# Nanobody substitutions against a bacterial cyclase

Target, a bacterial cyclase or one domain of it: MDLMITAHIKSSYEEWKGLFDADAGPRGDLCDEARTMVGKVDERTAIIALFDVDMAALGQRLNDPEFQKMTEPYVDHHDVYTIEPMAPPG

Starting nanobody (VHH): EVQLVESGGGLVQPGGSLRLSCTASGMISSNFFMGWYRQAPGNQRELAATILNPSFKIYADSVKGRFTISRDKNTVYLQMNSLKPEDTAVYYCHLEDLLGDGSSEDYWGQGTQVTVSS

Modelled complex:
């Protein structure tokens, strides 16, 4: 499943980005990390695209108490929706 | 054994609203996604919305801003506003129980028809 995520950040963007980048190894077990995209909207908002997400593994990580402790200082909440590839032109 | 009981489907005009509900019974872990998939004739079943917890909800892009998912214990609700003919489908309650060993178990409701037509 491919996901678009808006992260609502409560730290600085740079602090959040550091945490996000450090998590690339474990995130690679959940999705195709080579395709992961991150964009800065402002100091409190990032947009993330994750591809080929394993939903069961994602849910287990999100509810892992150690993961929740690690992310709590940096993220207030996420808005998440599915994305699909655009149909090819013509 | 887990059972899902759905209600709330029906026929509405474009721009109308419906509220779906689904209650899960049986042995379920404390860690599960619960929500709704939908299937229109000739199409594959697709996610409409699912909720893991109040801080983590996922919507299909096609329903963003129009549908709102919520959960009270083992009951999930889907508030569907501004309905379009494209929302016409059978809506299936879905529960993915996330087991402690890294595996999961999927459960499906019987489906409820939602028809948006003038």
């Amino acid at each position: 499943m491919d996901l678009m995520i808006t992260a609502h950040i409560k730290s600085s963007y740079e602090e959040w980005k550091g945490l996000f980048d450090a998590d690339a190894g474990p995130r690679g077990d959940l999705c195709d990390e080579a395709r992961t995209m991150v964009g800065k909207v402002d100091e409190r908002t990032a947009i993330i695209a994750l591809f080929d997400v394993d939903m069961a593994a994602l849910g287990q990580r999100l509810n892992d108490p150690e993961f929740q402790k690690m992310t709590e200082p940096y993220v207030d909440h996420h808005d998440v929706y599915t994305i699909e590839p655009m149909a090819p032109p013509g | 054994e887990v059972q899902l009981v759905e209600s709330g489907g029906g026929l509405v005009q474009p721009g109308g609203s419906l509220r779906l509900s689904c209650t899960a019974s049986g042995m379920i872990s404390s860690n599960f996604f619960m929500g709704w998939y939908r299937q229109a004739p000739g199409n594959q079943r697709e996610l409409a919305a699912t909720i893991l917890n109040p801080s983590f909800k996922i919507y299909a892009d096609s329903v963003k801003g129009r549908f709102t998912i919520s959960r009270d214990k083992n009951t999930v609700y889907l508030q569907m506003n501004s309905l379009k003919p494209e929302d016409t489908a059978v809506y299936y309650c879905h529960l993915e129980d996330l087991l402690g060993d890294g595996s999961s178990e999927d459960y499906w409701g019987q489906g409820t028809q939602v028809t948006v037509s003038s």

The site combines a helical face of the target, from Met55 to Asn63, with strand residues around Val80. The nanobody's CDR1 and CDR3 lie against the helix, while CDR2 reaches both surfaces and forms backbone hydrogen bonds with target Val80 and Thr82. Numbering is sequential along each chain and follows no antibody scheme.

All structures and binding effects here come from computation, and none is an experimental measurement. Each trial alters the working design, the best nanobody so far, and is compared with it.

## CDR2 across helix and strands

Trial 1 changes Leu52 to Tyr. The leucine rests against target Gly59, Leu62 and Asn63. The substitution is predicted to impair binding and is dropped. No reliable bound arrangement emerges, perhaps because the ring is too large to fit so close to the helix.

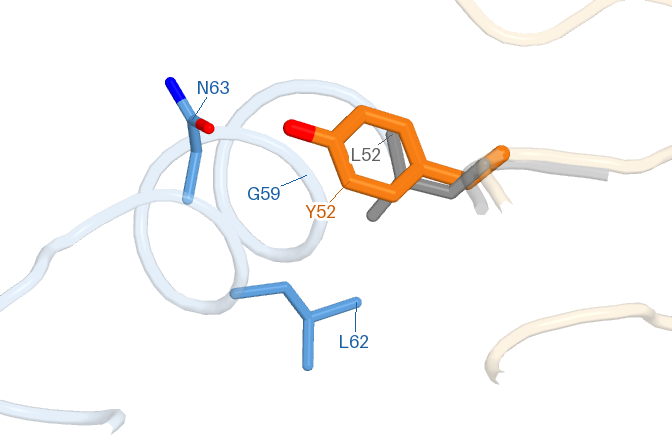
Leu52 to Tyr beside target Gly59, Leu62 and Asn63, with the old side chain gray, the new one orange and target residues blue. Here and below, any dashes link polar atoms that lie close in one sampled model; the text counts only contacts that most of the models share.

Trial 2 combines Asn53 to Leu with Ile58 to Gly. Asn53 hydrogen-bonds to target Asn63, and Ile58 lies against target Met55 and Val80. Predicted binding is greatly impaired, and neither is kept. The complex becomes uncertain. Losing a polar contact or stripping away a hydrophobic side chain could each be responsible.

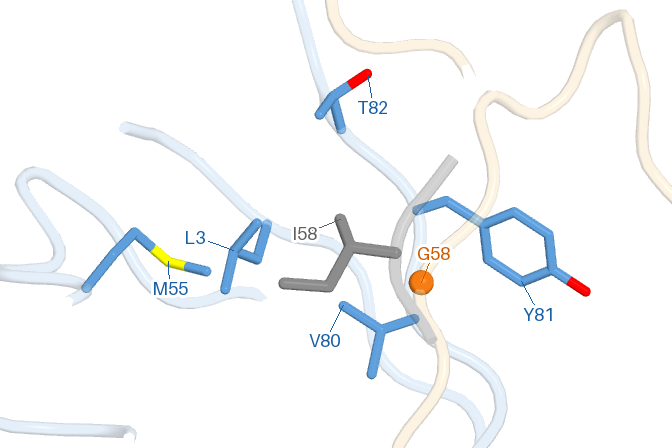
Ile58 to Gly with target Leu3, Met55, Val80, Tyr81 and Thr82.

## CDR3 and CDR1 along the helix

Trial 3 makes Ser103 to Asp and Ser104 to Thr. Ser103 has a backbone hydrogen bond with target Gln60, and Ser104 grazes target Ala56. Predicted binding is essentially unchanged, so both serines stay. Asp103 only brushes Gln60 and Thr104 remains marginal, suggesting that this stretch contributes little.

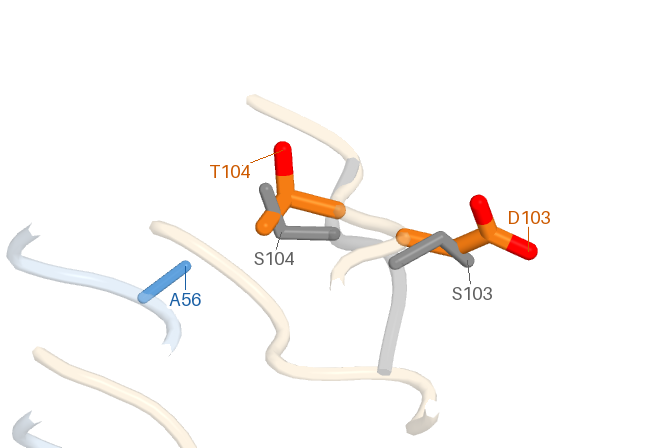
Ser103 to Asp and Ser104 to Thr near target Ala56.

Trial 4 takes Ser104 to Thr alone, at the same faint contact with target Ala56. It is predicted to leave binding about level and is not adopted. The threonine still hardly reaches Ala56. Ser103 loses its hydrogen bond to target Gln60 here too, so that bond appears dispensable.

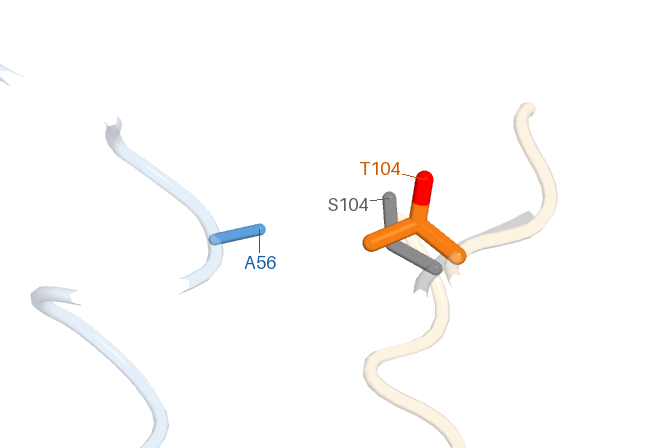
Ser104 to Thr near target Ala56.

Trial 5 pairs Asn31 to Arg with Leu98 to Phe. Asn31 touches and hydrogen-bonds to target Asn63, while Leu98 covers target Ala56, Gly59 and Gln60. The pair is predicted to impair binding severely and is discarded. The nanobody has no dependable placement. Both new side chains are larger and may crowd the helix, but their effects cannot be separated.

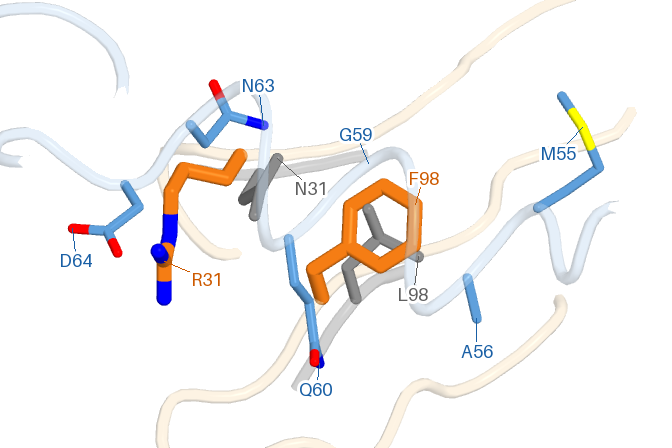
Asn31 to Arg and Leu98 to Phe with target Met55, Ala56, Gly59, Gln60, Asn63 and Asp64.

## The helix from Ala56 to Asn63

Trial 6 joins Leu52 to Ile with Ser103 to Asp. Leu52 contacts target Gly59, Leu62 and Asn63, and Ser103 has its backbone bond with target Gln60. Little change in binding is predicted, and the working design stands. Ile52 keeps Gly59 and Asn63 but loses Leu62, and Asp103 again skims Gln60. An aliphatic side chain of the same size seems acceptable at 52.

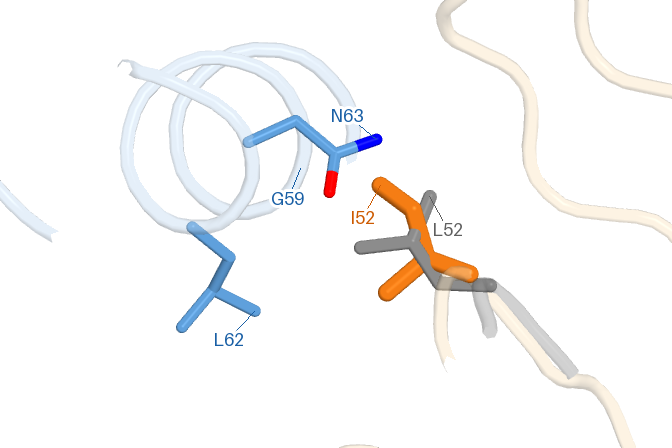
Leu52 to Ile beside target Gly59, Leu62 and Asn63.

Trial 7 changes Leu98 to Glu, over target Ala56, Gly59 and Gln60. This is predicted to impair binding sharply, so leucine stays. No convincing complex forms. Alanine and glycine offer a shallow, largely nonpolar surface, where a carboxylate would probably shed water without finding a compensating charge.

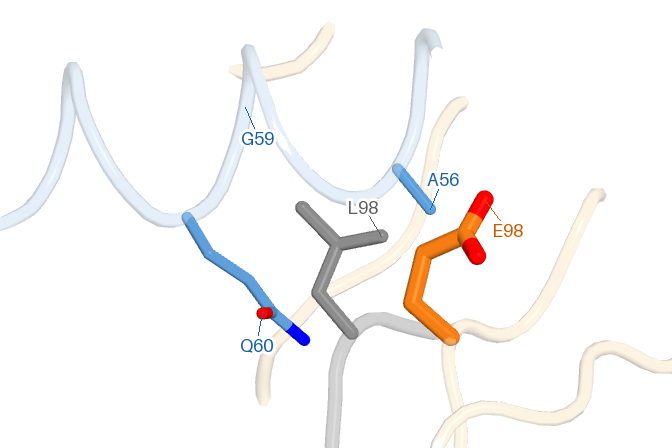
Leu98 to Glu against target Ala56, Gly59 and Gln60.

Trial 8 changes Asn31 to Gln, lengthening the amide that hydrogen-bonds to target Asn63. Predicted binding holds steady, and the substitution is set aside. Gln31 touches Asn63 without the hydrogen bond, which suggests that this bond is not essential.

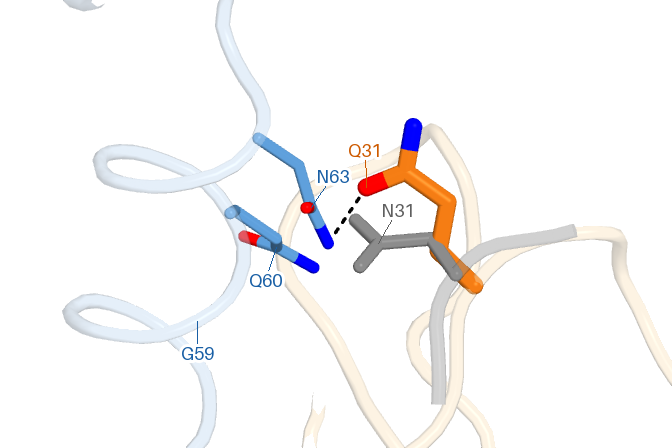
Asn31 to Gln with target Gly59, Gln60 and Asn63.

Trial 9 makes Asn31 to Asp and Asn53 to Tyr. Both asparagines hydrogen-bond to target Asn63. Together the substitutions are predicted to improve binding, and both enter the working design. Asp31 retains a hydrogen bond to Asn63, whereas Tyr53 only grazes it. Elsewhere, nanobody Ile58 gains contact with target Leu3, and Ser103 loses its bond with target Gln60. A slight reseating of CDR2 may help, but neither substitution can be credited alone.

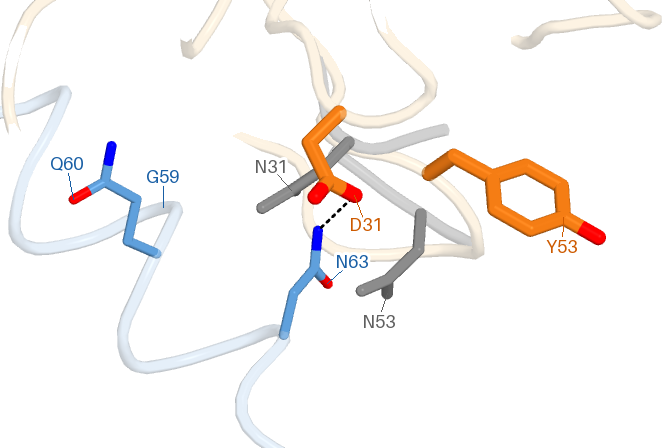
Asn31 to Asp and Asn53 to Tyr with target Gly59, Gln60 and Asn63.

## The Val80 patch and the neighboring helix

Trial 10 changes Phe56 to Pro. The ring sits among target Leu58, Leu62 and Val80. The substitution is predicted to impair binding and is rejected. Proline keeps Leu62 and Val80 but loses Leu58, and nanobody Ile58 parts from target Leu3 and Met55. A small ring that constrains the backbone probably underfills this hydrophobic patch and shifts the loop.

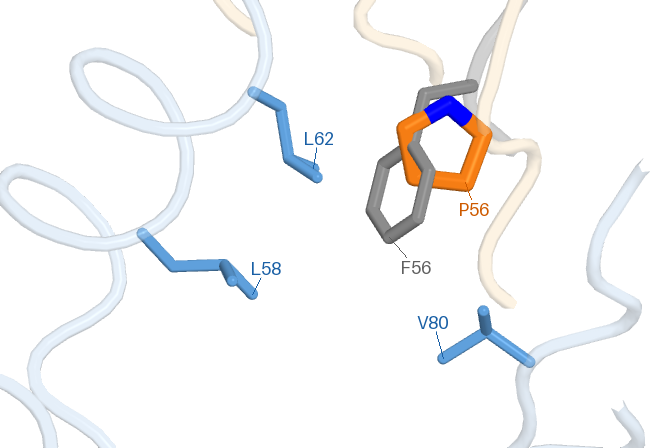
Phe56 to Pro among target Leu58, Leu62 and Val80.

Trial 11 changes Gly100 to Thr, where CDR3 just brushes target Gln60. No appreciable difference in binding is predicted, and glycine remains. Thr100 makes no consistent target contact, as expected of a peripheral position. Nanobody Leu99 picks up a backbone hydrogen bond with Gln60, with no evident benefit.

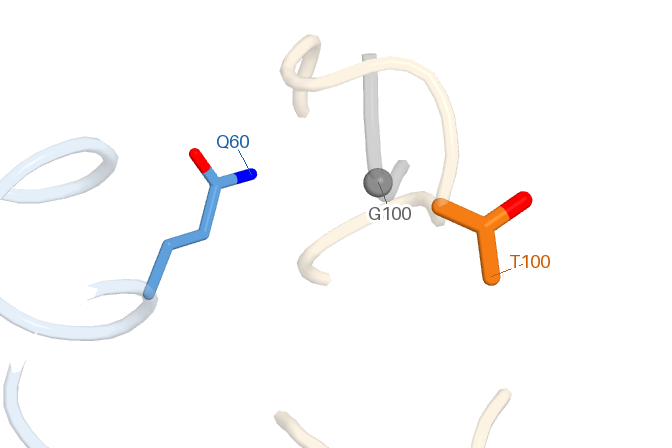
Gly100 to Thr near target Gln60.

Trial 12 changes Leu98 to Met, again over target Ala56, Gly59 and Gln60. Methionine is predicted to impair binding and is not kept. It touches the same residues, so the contacts do not explain the loss. Leucine's branched, less flexible shape may simply fit better.

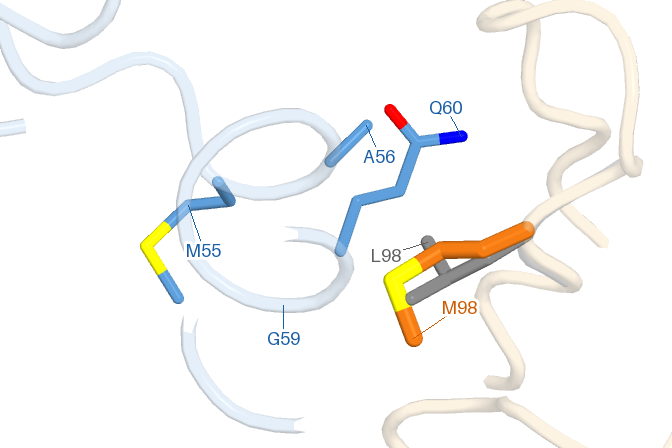
Leu98 to Met with target Met55, Ala56, Gly59 and Gln60.

Trial 13 combines Tyr53 to Val with Phe56 to Trp. Tyr53 skims target Asn63, and Phe56 contacts target Leu58, Leu62 and Val80. Binding is predicted to be heavily impaired, and both are dropped. Val53 remains marginal at Asn63. Trp56 keeps Leu62 and Val80 and reaches target Ile5 and His78, but loses Leu58. The larger ring may sit poorly, or the tyrosine may matter more than its light contact suggests.

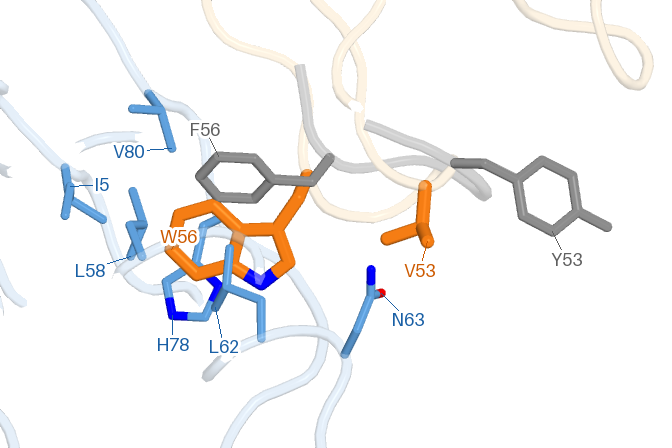
Tyr53 to Val and Phe56 to Trp with target Ile5, Leu58, Leu62, Asn63, His78 and Val80.

## Around Met55 and Gly59

Trial 14 changes Leu52 to Val, against target Gly59, Leu62 and Asn63. Predicted binding stays much the same, so leucine is retained. Val52 touches Leu62 and has a backbone hydrogen bond with Asn63. Nanobody Tyr53 now contacts and hydrogen-bonds to target Gln68, nanobody Ser55 meets target His77, and Asp31 loses its bond to Asn63. These gains and losses may roughly cancel.

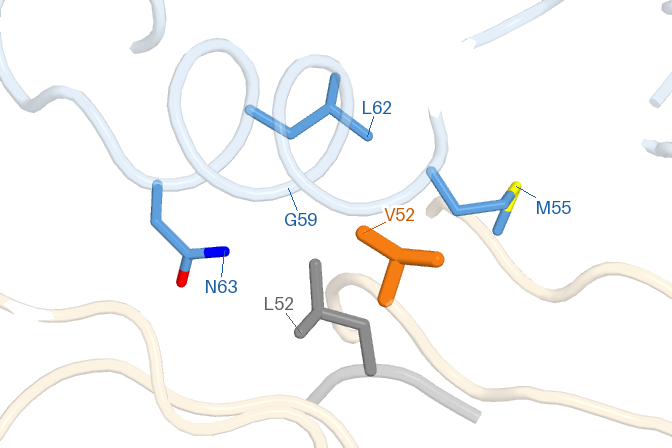
Leu52 to Val with target Met55, Gly59, Leu62 and Asn63.

Trial 15 changes Glu96 to Leu. The glutamate makes only faint contact with target Met55 and Ala56. This is predicted to improve binding, and Leu96 joins the working design. Leucine settles against both residues, and nanobody Leu99 gains its backbone hydrogen bond with target Gln60. The likely benefit is that a hydrophobic side chain replaces a charge beside a nonpolar surface.

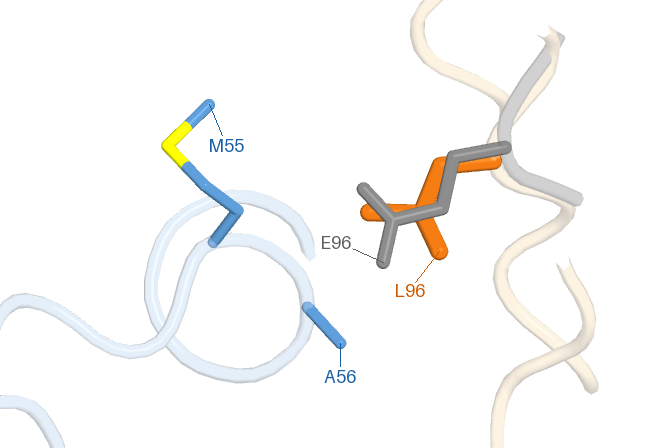
Glu96 to Leu beside target Met55 and Ala56.

Trial 16 changes Phe33 to Ile. The CDR1 ring lies against target Met55 and Gly59. Isoleucine is predicted to improve binding and is carried forward. It only grazes those residues, but nanobody Thr50 and Leu52 now reach Met55, and Leu52 also meets target Leu58. Leu96 loses its contact with Met55. Removing the ring plausibly lets CDR2 settle closer to the helix.

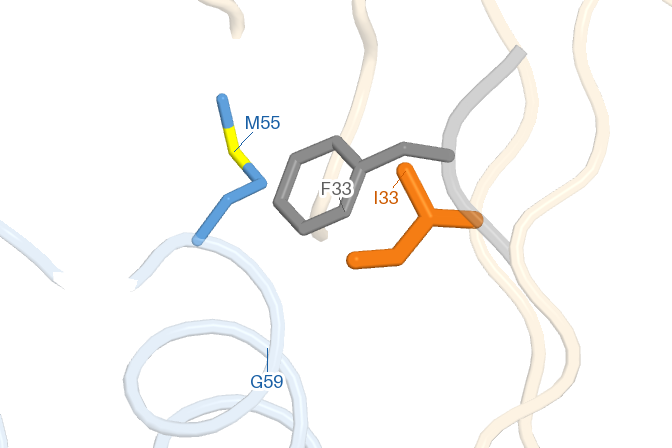
Phe33 to Ile beside target Met55 and Gly59.

## What the target asks of a binder

The best design carries Asn31 to Asp, Phe33 to Ile, Asn53 to Tyr and Glu96 to Leu. Its modelled interface is confident, and it is predicted to bind far better than the starting nanobody.

Final nanobody: EVQLVESGGGLVQPGGSLRLSCTASGMISSDFIMGWYRQAPGNQRELAATILYPSFKIYADSVKGRFTISRDKNTVYLQMNSLKPEDTAVYYCHLLDLLGDGSSEDYWGQGTQVTVSS

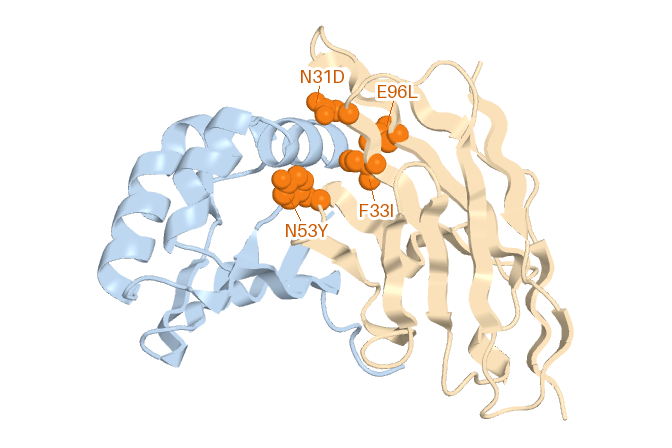
The whole final complex, with the target pale blue, the nanobody pale orange and side chains that differ from the start as orange spheres.

The predictions favor a hydrophobic CDR2 spanning helix and strands. Nanobody Leu52 covers target Met55, Leu58, Gly59 and Leu62, and isoleucine or valine also appears tolerable there. Nanobody Phe56 fills the patch formed by target Ile5, Leu58, Leu62, His78 and Val80, while nanobody Ile58 meets target Leu3, Met55 and Val80. Backbone hydrogen bonds join nanobody Ser55 to target His78 and nanobody Tyr59 to target Val80 and Thr82, though no trial substitutes either residue.

Along the helix, the predictions favor aliphatic side chains: leucine at nanobody positions 96 and 98, and isoleucine over phenylalanine at 33. At the polar edge, nanobody Asp31 touches target Asn63 and Tyr53 hydrogen-bonds to target Gln68, a pair supported only together. Nanobody positions 100, 103 and 104 seem to matter little.

The predictions argue against tyrosine at 52, proline at 56, and glutamate or methionine at 98. Arg31 with Phe98, Leu53 with Gly58, and Val53 with Trp56 are disfavored as pairs. Overall, they favor nonpolar side chains of well-matched size and shape over added bulk or charge against the helix's hydrophobic face.